The site on toxin Doc posed a problem of mixed chemistry: its largely helical surface set leucine, isoleucine and methionine side chains among acidic and basic ones. A binder had to cover the nonpolar parts while accommodating the charges beside them.

The target sequence was: MKRLTRHQVLRLHTMLINETGGCYGLRDEGLLDSALNAPFQSFDGEDLYQTVPAKAARLGFSLINNHAFIDGNKRIGILVMLTFLEMNGFTPDCTDDELIQLGLQLAAGQMDDRQLLDWIIDHV

The starting binder, a 120-residue nanobody, was: QVQLQESGGGLVQPGGSLRLSCAASGSSITNYIMGWYRQDPGKGRELVALIDSDGNSLYAGSVKGRFTISRDNAKNTVYLEMSSLKPEDTAVYYCNAMRISRDDPLRRFWGQGTQVTVSS

The two are predicted to dock like this:
């Protein structure tokens, strides 16, 4: 299973801020590490998130909601989630409006990672 | 809406070089993060390289030092210069355009792909 490294995520965030404006940098390194590791957690030798879509949902949710970056947490969460899916053979098909609504719902706390998983499954 | 067309693929020997081009139409790529991905049959697309509007680049570890992404905004074109090619680089290569703004979501556009085959 292919995954983005911490370094790649930080570089993507820098590129994102370069394009959108806002403040570079992390608010909390521990919150970033928590978000990046959460999809790959296991219990009693069993992965908590067993499929690529389930891992992607947890990854996107945790990046958006942990607020590890000063700016761009919504955008980096969606970018990393979509990139992770594509690296692992899933190419989501959705409109710009659907992505806008997804980002708004996640940022407002209106969607959890299980609902995000359902969204991913419906669009791949 | 941007439309992307890749070209420059082909058959090349190990150790050889190729230059891929991605011509964009419909919109200027000036405000896009541009990229190259590659895909083996039956597998997911692998990120190869990204380049932002300022020319900053990111490479996959497997191609760093061998591939160079560049952009020519005046020609509305992105390039991937590939050297020291290996059989493992055999794939369909896709151009990608990403538009990100402060107030709207990520928008992503894909080309049709161009085949690169590295074989003796």
């Amino acid at each position: 299973m292919k995954r983005l490294t911490r370094h790649q995520v930080l570089r993507l965030h820098t590129m994102l801020i370069n394009e959108t404006g806002g403040c570079y940098g992390l608010r909390d390194e521990g919150l970033l590490d928590s978000a990046l590791n959460a999809p790959f957690q296991s219990f009693d030798g069993e992965d908590l998130y067993q499929t690529v879509p389930a891992k992607a949902a947890r990854l996107g949710f945790s990046l958006i909601n942990n607020h590890a970056f000063i700016d761009g947490n919504k955008r980096i969460g969606i970018l990393v989630m979509l990139t992770f899916l594509e690296m692992n053979g899933f190419t989501p098909d959705c409109t710009d409006d659907e992505l806008i609504q997804l980002g708004l719902q996640l940022a407002a706390g209106q969607m959890d990672d299980r609902q995000l998983l359902d969204w991913i499954i419906d669009h791949v | 809406q941007v439309q992307l067309q890749e070209s420059g693929g082909g058959l090349v020997q190990p150790g050889g070089s190729l230059r891929l081009s991605c011509a964009a139409s419909g919109s200027s790529i000036t405000n896009y993060i541009m990229g190259w991905y590659r895909q083996d049959p039956g597998k997911g697309r692998e990120l190869v390289a990204l380049i932002d509007s300022d020319g900053n680049s990111l490479y996959a570890g497997s191609v760093k030092g061998r591939f160079t992404i560049s952009r020519d905004n005046a020609k509305n074109t992105v390039y991937l210069e590939m050297s020291s090619l290996k059989p493992e680089d055999t794939a369909v290569y896709y151009c990608n355009a990403m538009r990100i703004s402060r107030d709207d979501p990520l928008r992503r556009f894909w080309g049709q792909g161009t085949q690169v085959t590295v074989s003796s």

All structures and effects on binding came from computation, and none was measured. Residues were numbered sequentially along each chain, not by an antibody scheme. Each mutant was made from, and compared with, the best design so far, termed the baseline.

Relative to the starting design, N31G in CDR1 together with L106I in CDR3 strengthened the predicted association. Binder position 31 only grazed target E19 before and after. Binder L106 had lain loosely against target L79, L82 and L99, whereas I106 packed against target R75, I78 and L79. The β-branched isomer may have fitted this largely nonpolar surface better, although neither replacement was tested alone. Both entered the baseline.

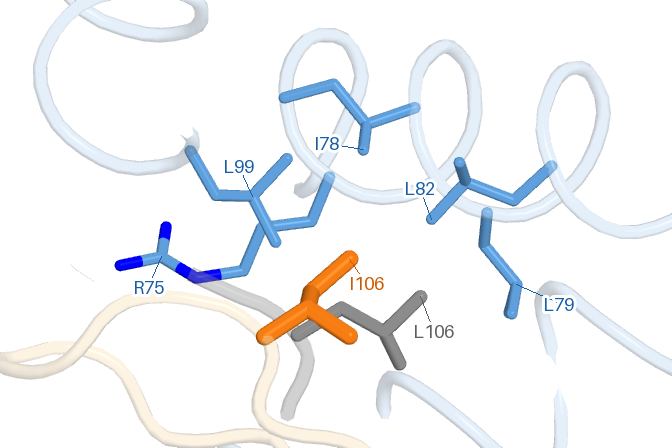
Binder L106I near target R75, I78, L79, L82 and L99, with the old side chain gray, the new one orange and target residues blue. Dashes in these pictures mark polar contacts in a single prediction; only those that persist from model to model count as bonds in the text.

The mutant carrying S57A in CDR2 and R102Y in CDR3 was predicted to destabilize binding. Binder position 57 kept its backbone hydrogen bond to target R11. Binder R102 had brushed target T20, G21, G22 and R75, and the tyrosine formed a backbone hydrogen bond with R75. These contacts did not explain the decline, and both replacements were dropped.

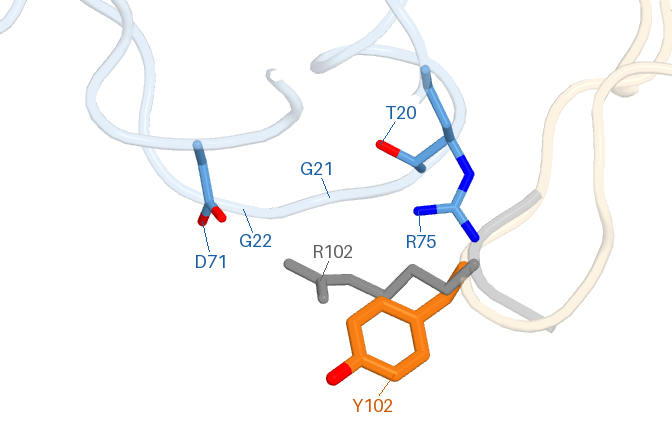
Binder R102Y with target T20, G21, G22, D71 and R75.

In terms of modelled binding, I33Y in CDR1 was a large step backward. The isoleucine had rested against target M15 and E19, but the mutant could not be placed reliably on the target. A rigid aromatic ring may have been the wrong shape for this space. The baseline kept I33.

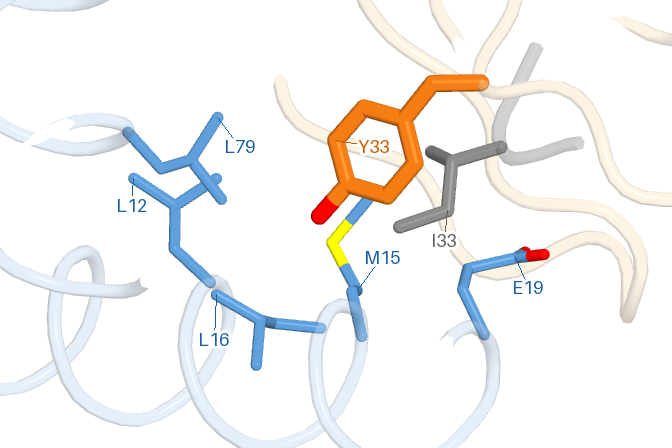
Binder I33Y with target L12, M15, L16, E19 and L79.

For S53W in CDR2, the predicted outcome was a large loss of affinity. The serine had hydrogen-bonded to target E19 through both backbone and side chain, and the mutant yielded no dependable bound structure. Tryptophan removed a hydroxyl suited to the carboxylate and added considerable bulk, either of which could have been responsible. Serine was retained.

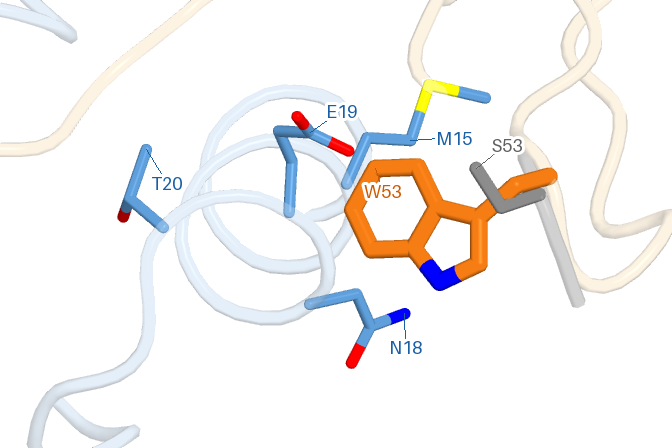
Binder S53W with target M15, N18, E19 and T20.

In this binder, D52A in CDR2 greatly boosted predicted binding. The aspartate had packed against target M15 and hydrogen-bonded to target N18, but it also held a negative charge close to target E19. Alanine kept only the M15 contact, and the binder shifted. Binder G31 and Y32 gained backbone hydrogen bonds to E19, binder I33 moved from M15 and E19 onto target L79, and binder R45 lost a main-chain hydrogen bond with target E86. Removing the repulsion probably let CDR1 settle around the glutamate, outweighing the lost bonds. D52A was carried forward.

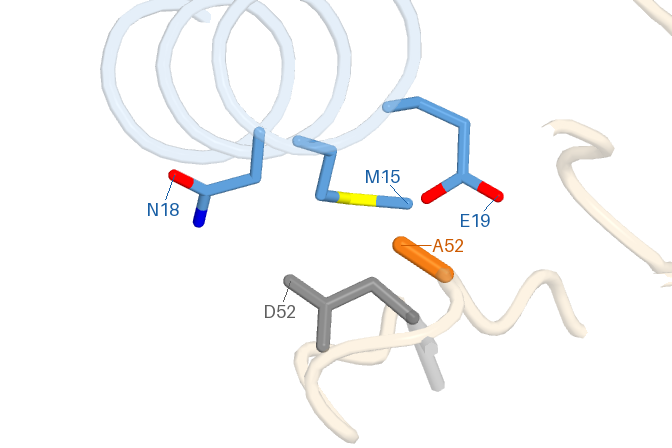
Binder D52A with target M15, N18 and E19.

Computed affinity after S57Y in CDR2 stood about level with that of the baseline. The backbone hydrogen bond to target R11 persisted, as it had with alanine, consistent with an interaction that needed no particular side chain. Binder I33, A52 and N56 gained packing against target M15, E19 and R11, respectively, while binder Y32 lost its bond to E19. The replacement was not adopted.

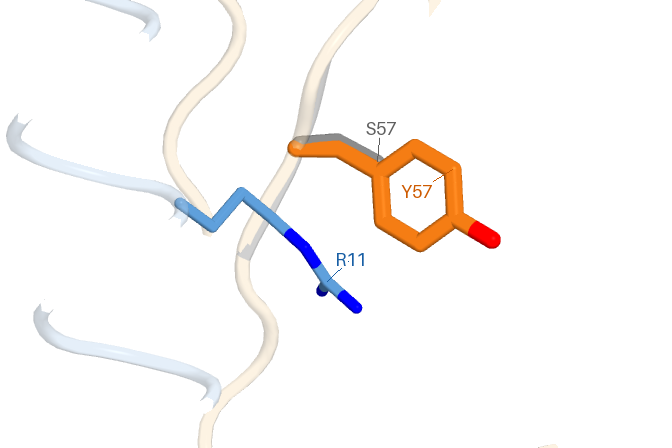
Binder S57Y with target R11.

Relative to the baseline, I33L in CDR1 greatly weakened the predicted association. Isoleucine had contacted target L79, whereas leucine lay against target M15 in a shifted pose. Binder L50, L58 and M98 gained packing, but binder G31 and Y32 lost their hydrogen bonds to target E19, as did binder Y37 to target E86. Because the isomers were alike in size and hydrophobicity, the result suggested that branching at position 33 helped to seat the binder. Isoleucine stayed.

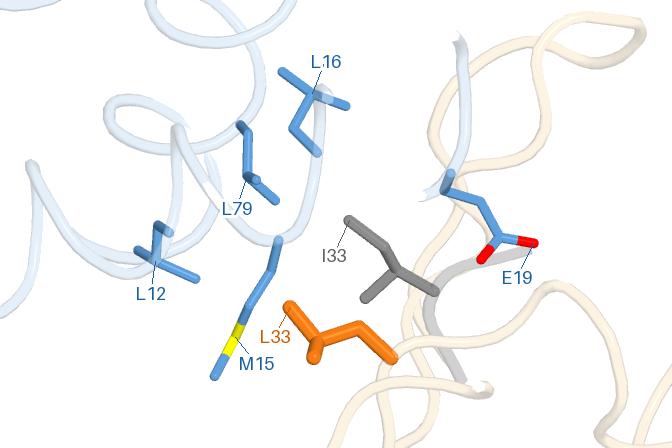
Binder I33L with target L12, M15, L16, E19 and L79.

The CDR2 replacement D54E was predicted to be roughly neutral for binding. Aspartate had both touched and hydrogen-bonded to target N18. The longer glutamate kept the packing, lost the bond and approached the like charge of target E19, while binder I33 lost contact with target L79. These seemingly unfavorable changes did not account for the neutral result. The baseline was unchanged.

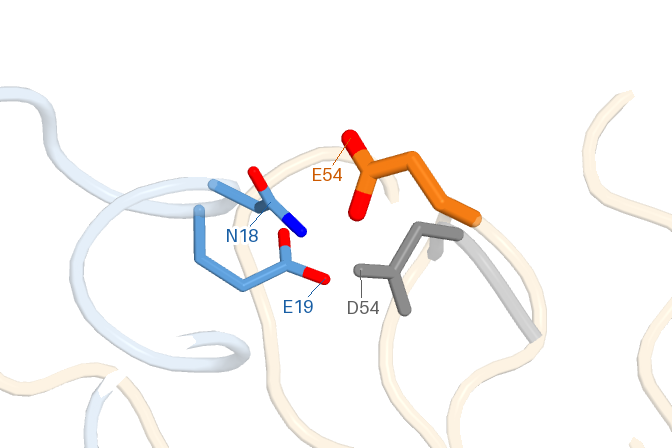
Binder D54E with target N18 and E19.

For modelled binding, I29L in CDR1 was neither a clear gain nor a clear loss. Isoleucine had only skimmed target E19, and leucine made no lasting contact, although binder I33 and A52 gained packing against target M15 and E19, respectively. Position 29 was probably too peripheral for this exchange to matter, and the mutant was set aside.

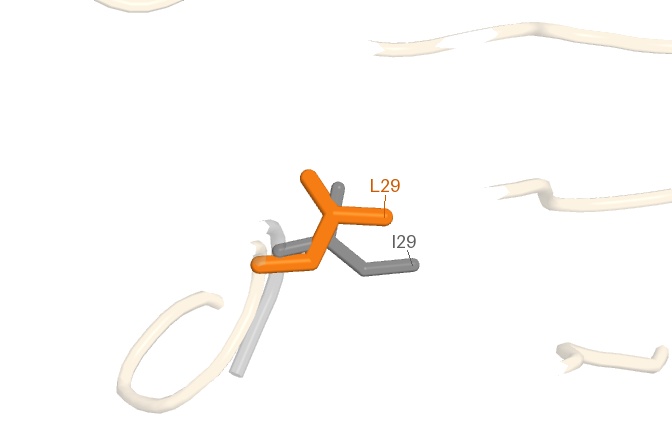
Binder I29L, with no target residue close enough to be drawn.

The prediction for R107Y in CDR3 was essentially no change in affinity. Both side chains leaned on target I100, and binder D104 gained contact with target A107. An aromatic ring and the aliphatic stem of arginine apparently served this nonpolar contact about equally well. The baseline kept R107.

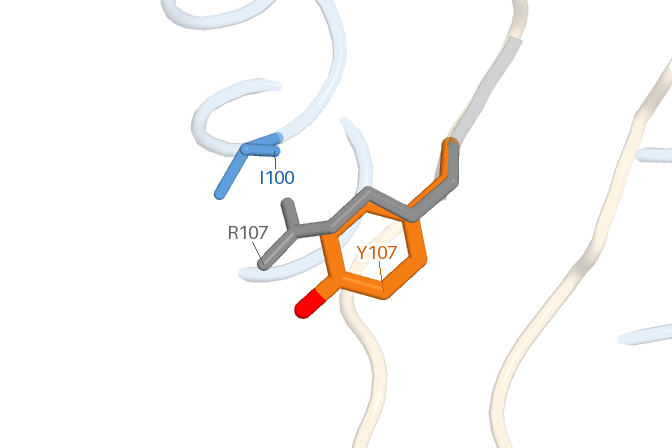
Binder R107Y with target I100.

Together, I33Y in CDR1 and R107T in CDR3 sharply reduced predicted binding. Binder Y33 reached target M15 and E19 as well as L79, while the short T107 gave up the contact with target I100. Binder G31 and Y32 lost their backbone bonds to E19, and binder D54 no longer packed against target N18. The effects could not be separated, but the earlier I33Y mutant made tyrosine a likely contributor, despite its broader contact. Neither replacement was kept.

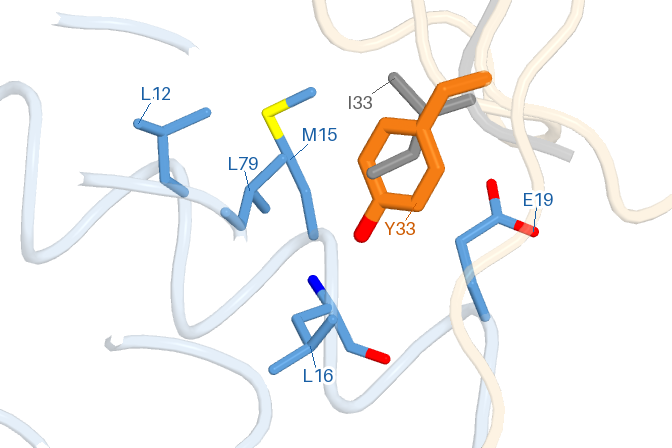
Binder I33Y with target L12, M15, L16, E19 and L79.

Expected affinity after L58F in CDR2 and the reversion I106L in CDR3 remained close to that of the baseline. Phenylalanine extended the contacts of binder position 58 from target Q8 and L12 to include L4, T83 and M87. Binder L106 still met target I78 and L99 but not G103, and binder R99 and I100 lost their respective packing and backbone bond with target T20. A gain at one position may have offset a loss at the other, or both may have mattered little. The pair was not carried forward.

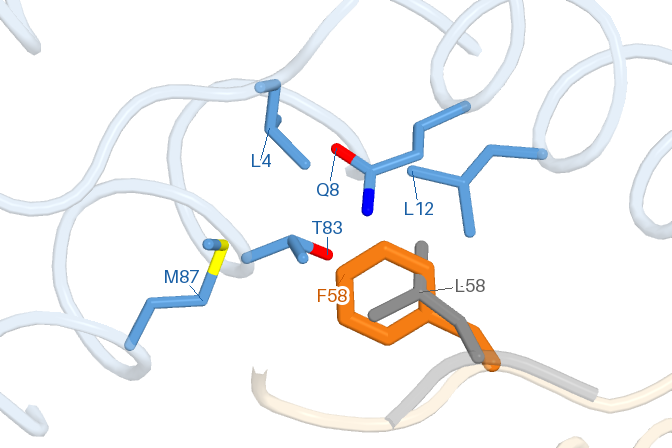
Binder L58F with target L4, Q8, L12, T83 and M87.

Compared with the baseline, R102K in CDR3 did not appreciably alter the predicted association. Like arginine, lysine formed a salt bridge with target D71 and lay against the similarly charged target R75. Binder I33 and A52 added packing against target M15 and E19, respectively. Conserved charge and similar reach plausibly explained the tolerance, and arginine remained.

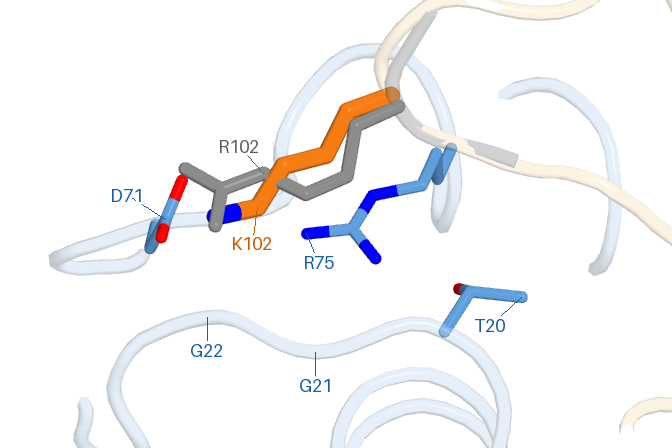
Binder R102K with target T20, G21, G22, D71 and R75.

The CDR3 replacement D104G was predicted to stabilize binding. Aspartate had no persistent partner, whereas glycine lightly touched target G103, L104 and A107. Binder R102 also gained packing against target T20 and G21. Removing an unpaired charge near a nonpolar patch, or giving the backbone more freedom, may have let the loop lie closer. This mutant became the baseline.

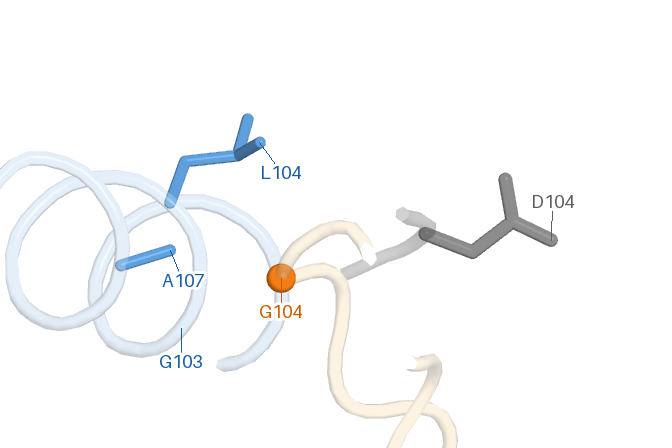
Binder D104G, with the old binder laid onto the new pose, near target G103, L104 and A107.

In terms of computed binding, I100V with R102N, both in CDR3, was a major setback. Binder I100 had packed against target L16, R75, I78 and L79 and made a backbone hydrogen bond with target T20, but valine merely rested against T20. Binder N102 hydrogen-bonded to R75, giving up the arginine's packing and its salt bridge with target D71. The pose shifted, and binder residues 105 to 107 gained contacts while binder G31, I33 and R45 lost others. Either replacement could have driven the decline, and both were discarded.

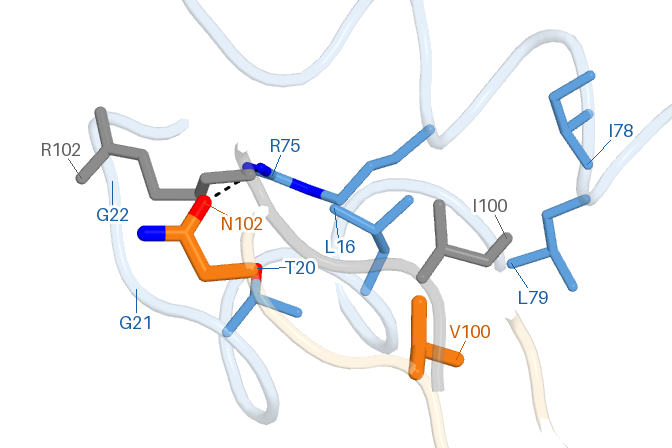
Binder I100V and R102N with target L16, T20, G21, G22, R75, I78 and L79.

For R102D in CDR3, the predicted outcome was little change in affinity. Arginine had paired with target D71 while lying near the like charge of target R75. Aspartate did the reverse and no longer packed against target T20 and G21. With opposite target charges side by side, either sign apparently met both attraction and repulsion. This tolerance cast suspicion on I100V in the preceding mutant, although R102N was not tested alone. R102D was not adopted.

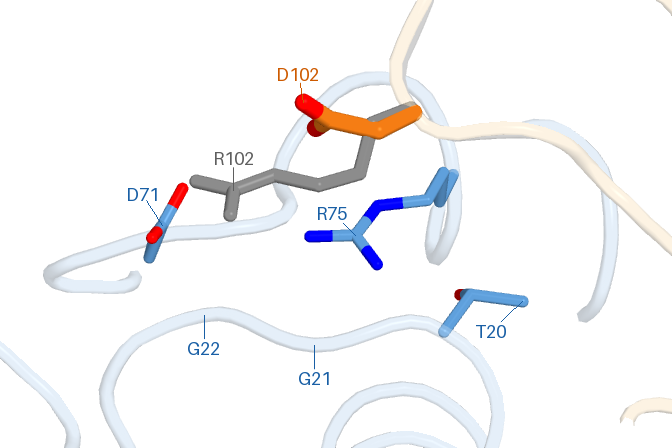
Binder R102D with target T20, G21, G22, D71 and R75.

In the binder's CDR3, I100E severely reduced predicted binding. Isoleucine had nestled among target L16, R75, I78 and L79, and no trustworthy bound arrangement emerged for the mutant. Burying a carboxylate among mostly nonpolar side chains probably cost more in lost hydration than the nearby R75 could repay. The baseline kept isoleucine.

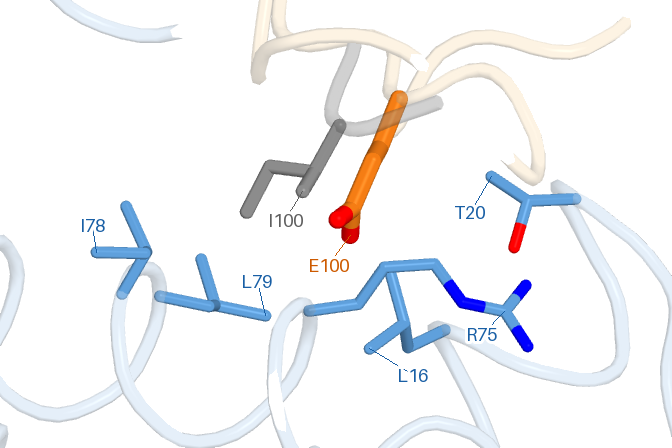
Binder I100E with target L16, T20, R75, I78 and L79.

The best design overall carried N31G, D52A, D104G and L106I. It was predicted to bind far better than the starting nanobody, and its interface was modelled with confidence.

Its sequence was: QVQLQESGGGLVQPGGSLRLSCAASGSSITGYIMGWYRQDPGKGRELVALIASDGNSLYAGSVKGRFTISRDNAKNTVYLEMSSLKPEDTAVYYCNAMRISRDGPIRRFWGQGTQVTVSS

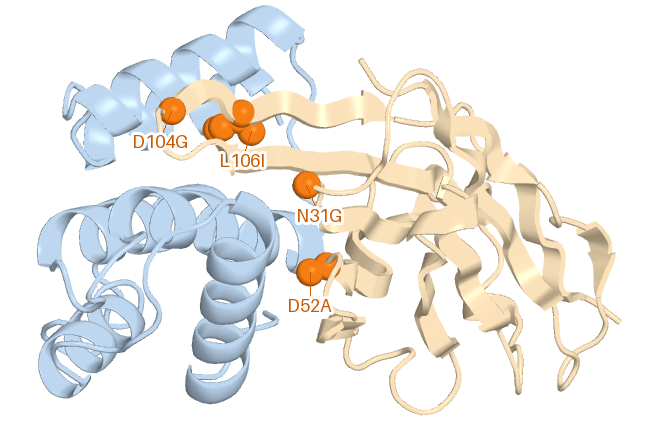
The whole final complex, with the target pale blue, the binder pale orange and side chains that differ from the start as orange spheres.

Taken together, the predictions favored a binder that met target E19 with neutral hydrogen-bonding groups, supplied by binder G31, Y32 and S53, and with a small uncharged residue at binder position 52. They favored isoleucine at binder position 33, against target M15 and L79, and at binder position 100, against target L16, R75, I78 and L79. Further along CDR3, glycine was preferred to aspartate at 104, while the support for isoleucine at 106 was shared with glycine at 31. The binder's Y37, L47 and R108 engaged target E86, and its E46 paired with target K2, although these positions were never varied.

Binder positions 29, 54, 57, 102 and 107 tolerated the single replacements tried without clear predicted benefit. The predictions argued against aspartate at binder position 52, tryptophan at 53, leucine or tyrosine at 33, and glutamate at 100. Added contact alone did not reliably improve modelled binding, which appeared to depend more on well-shaped aliphatic side chains and a compatible setting for target E19.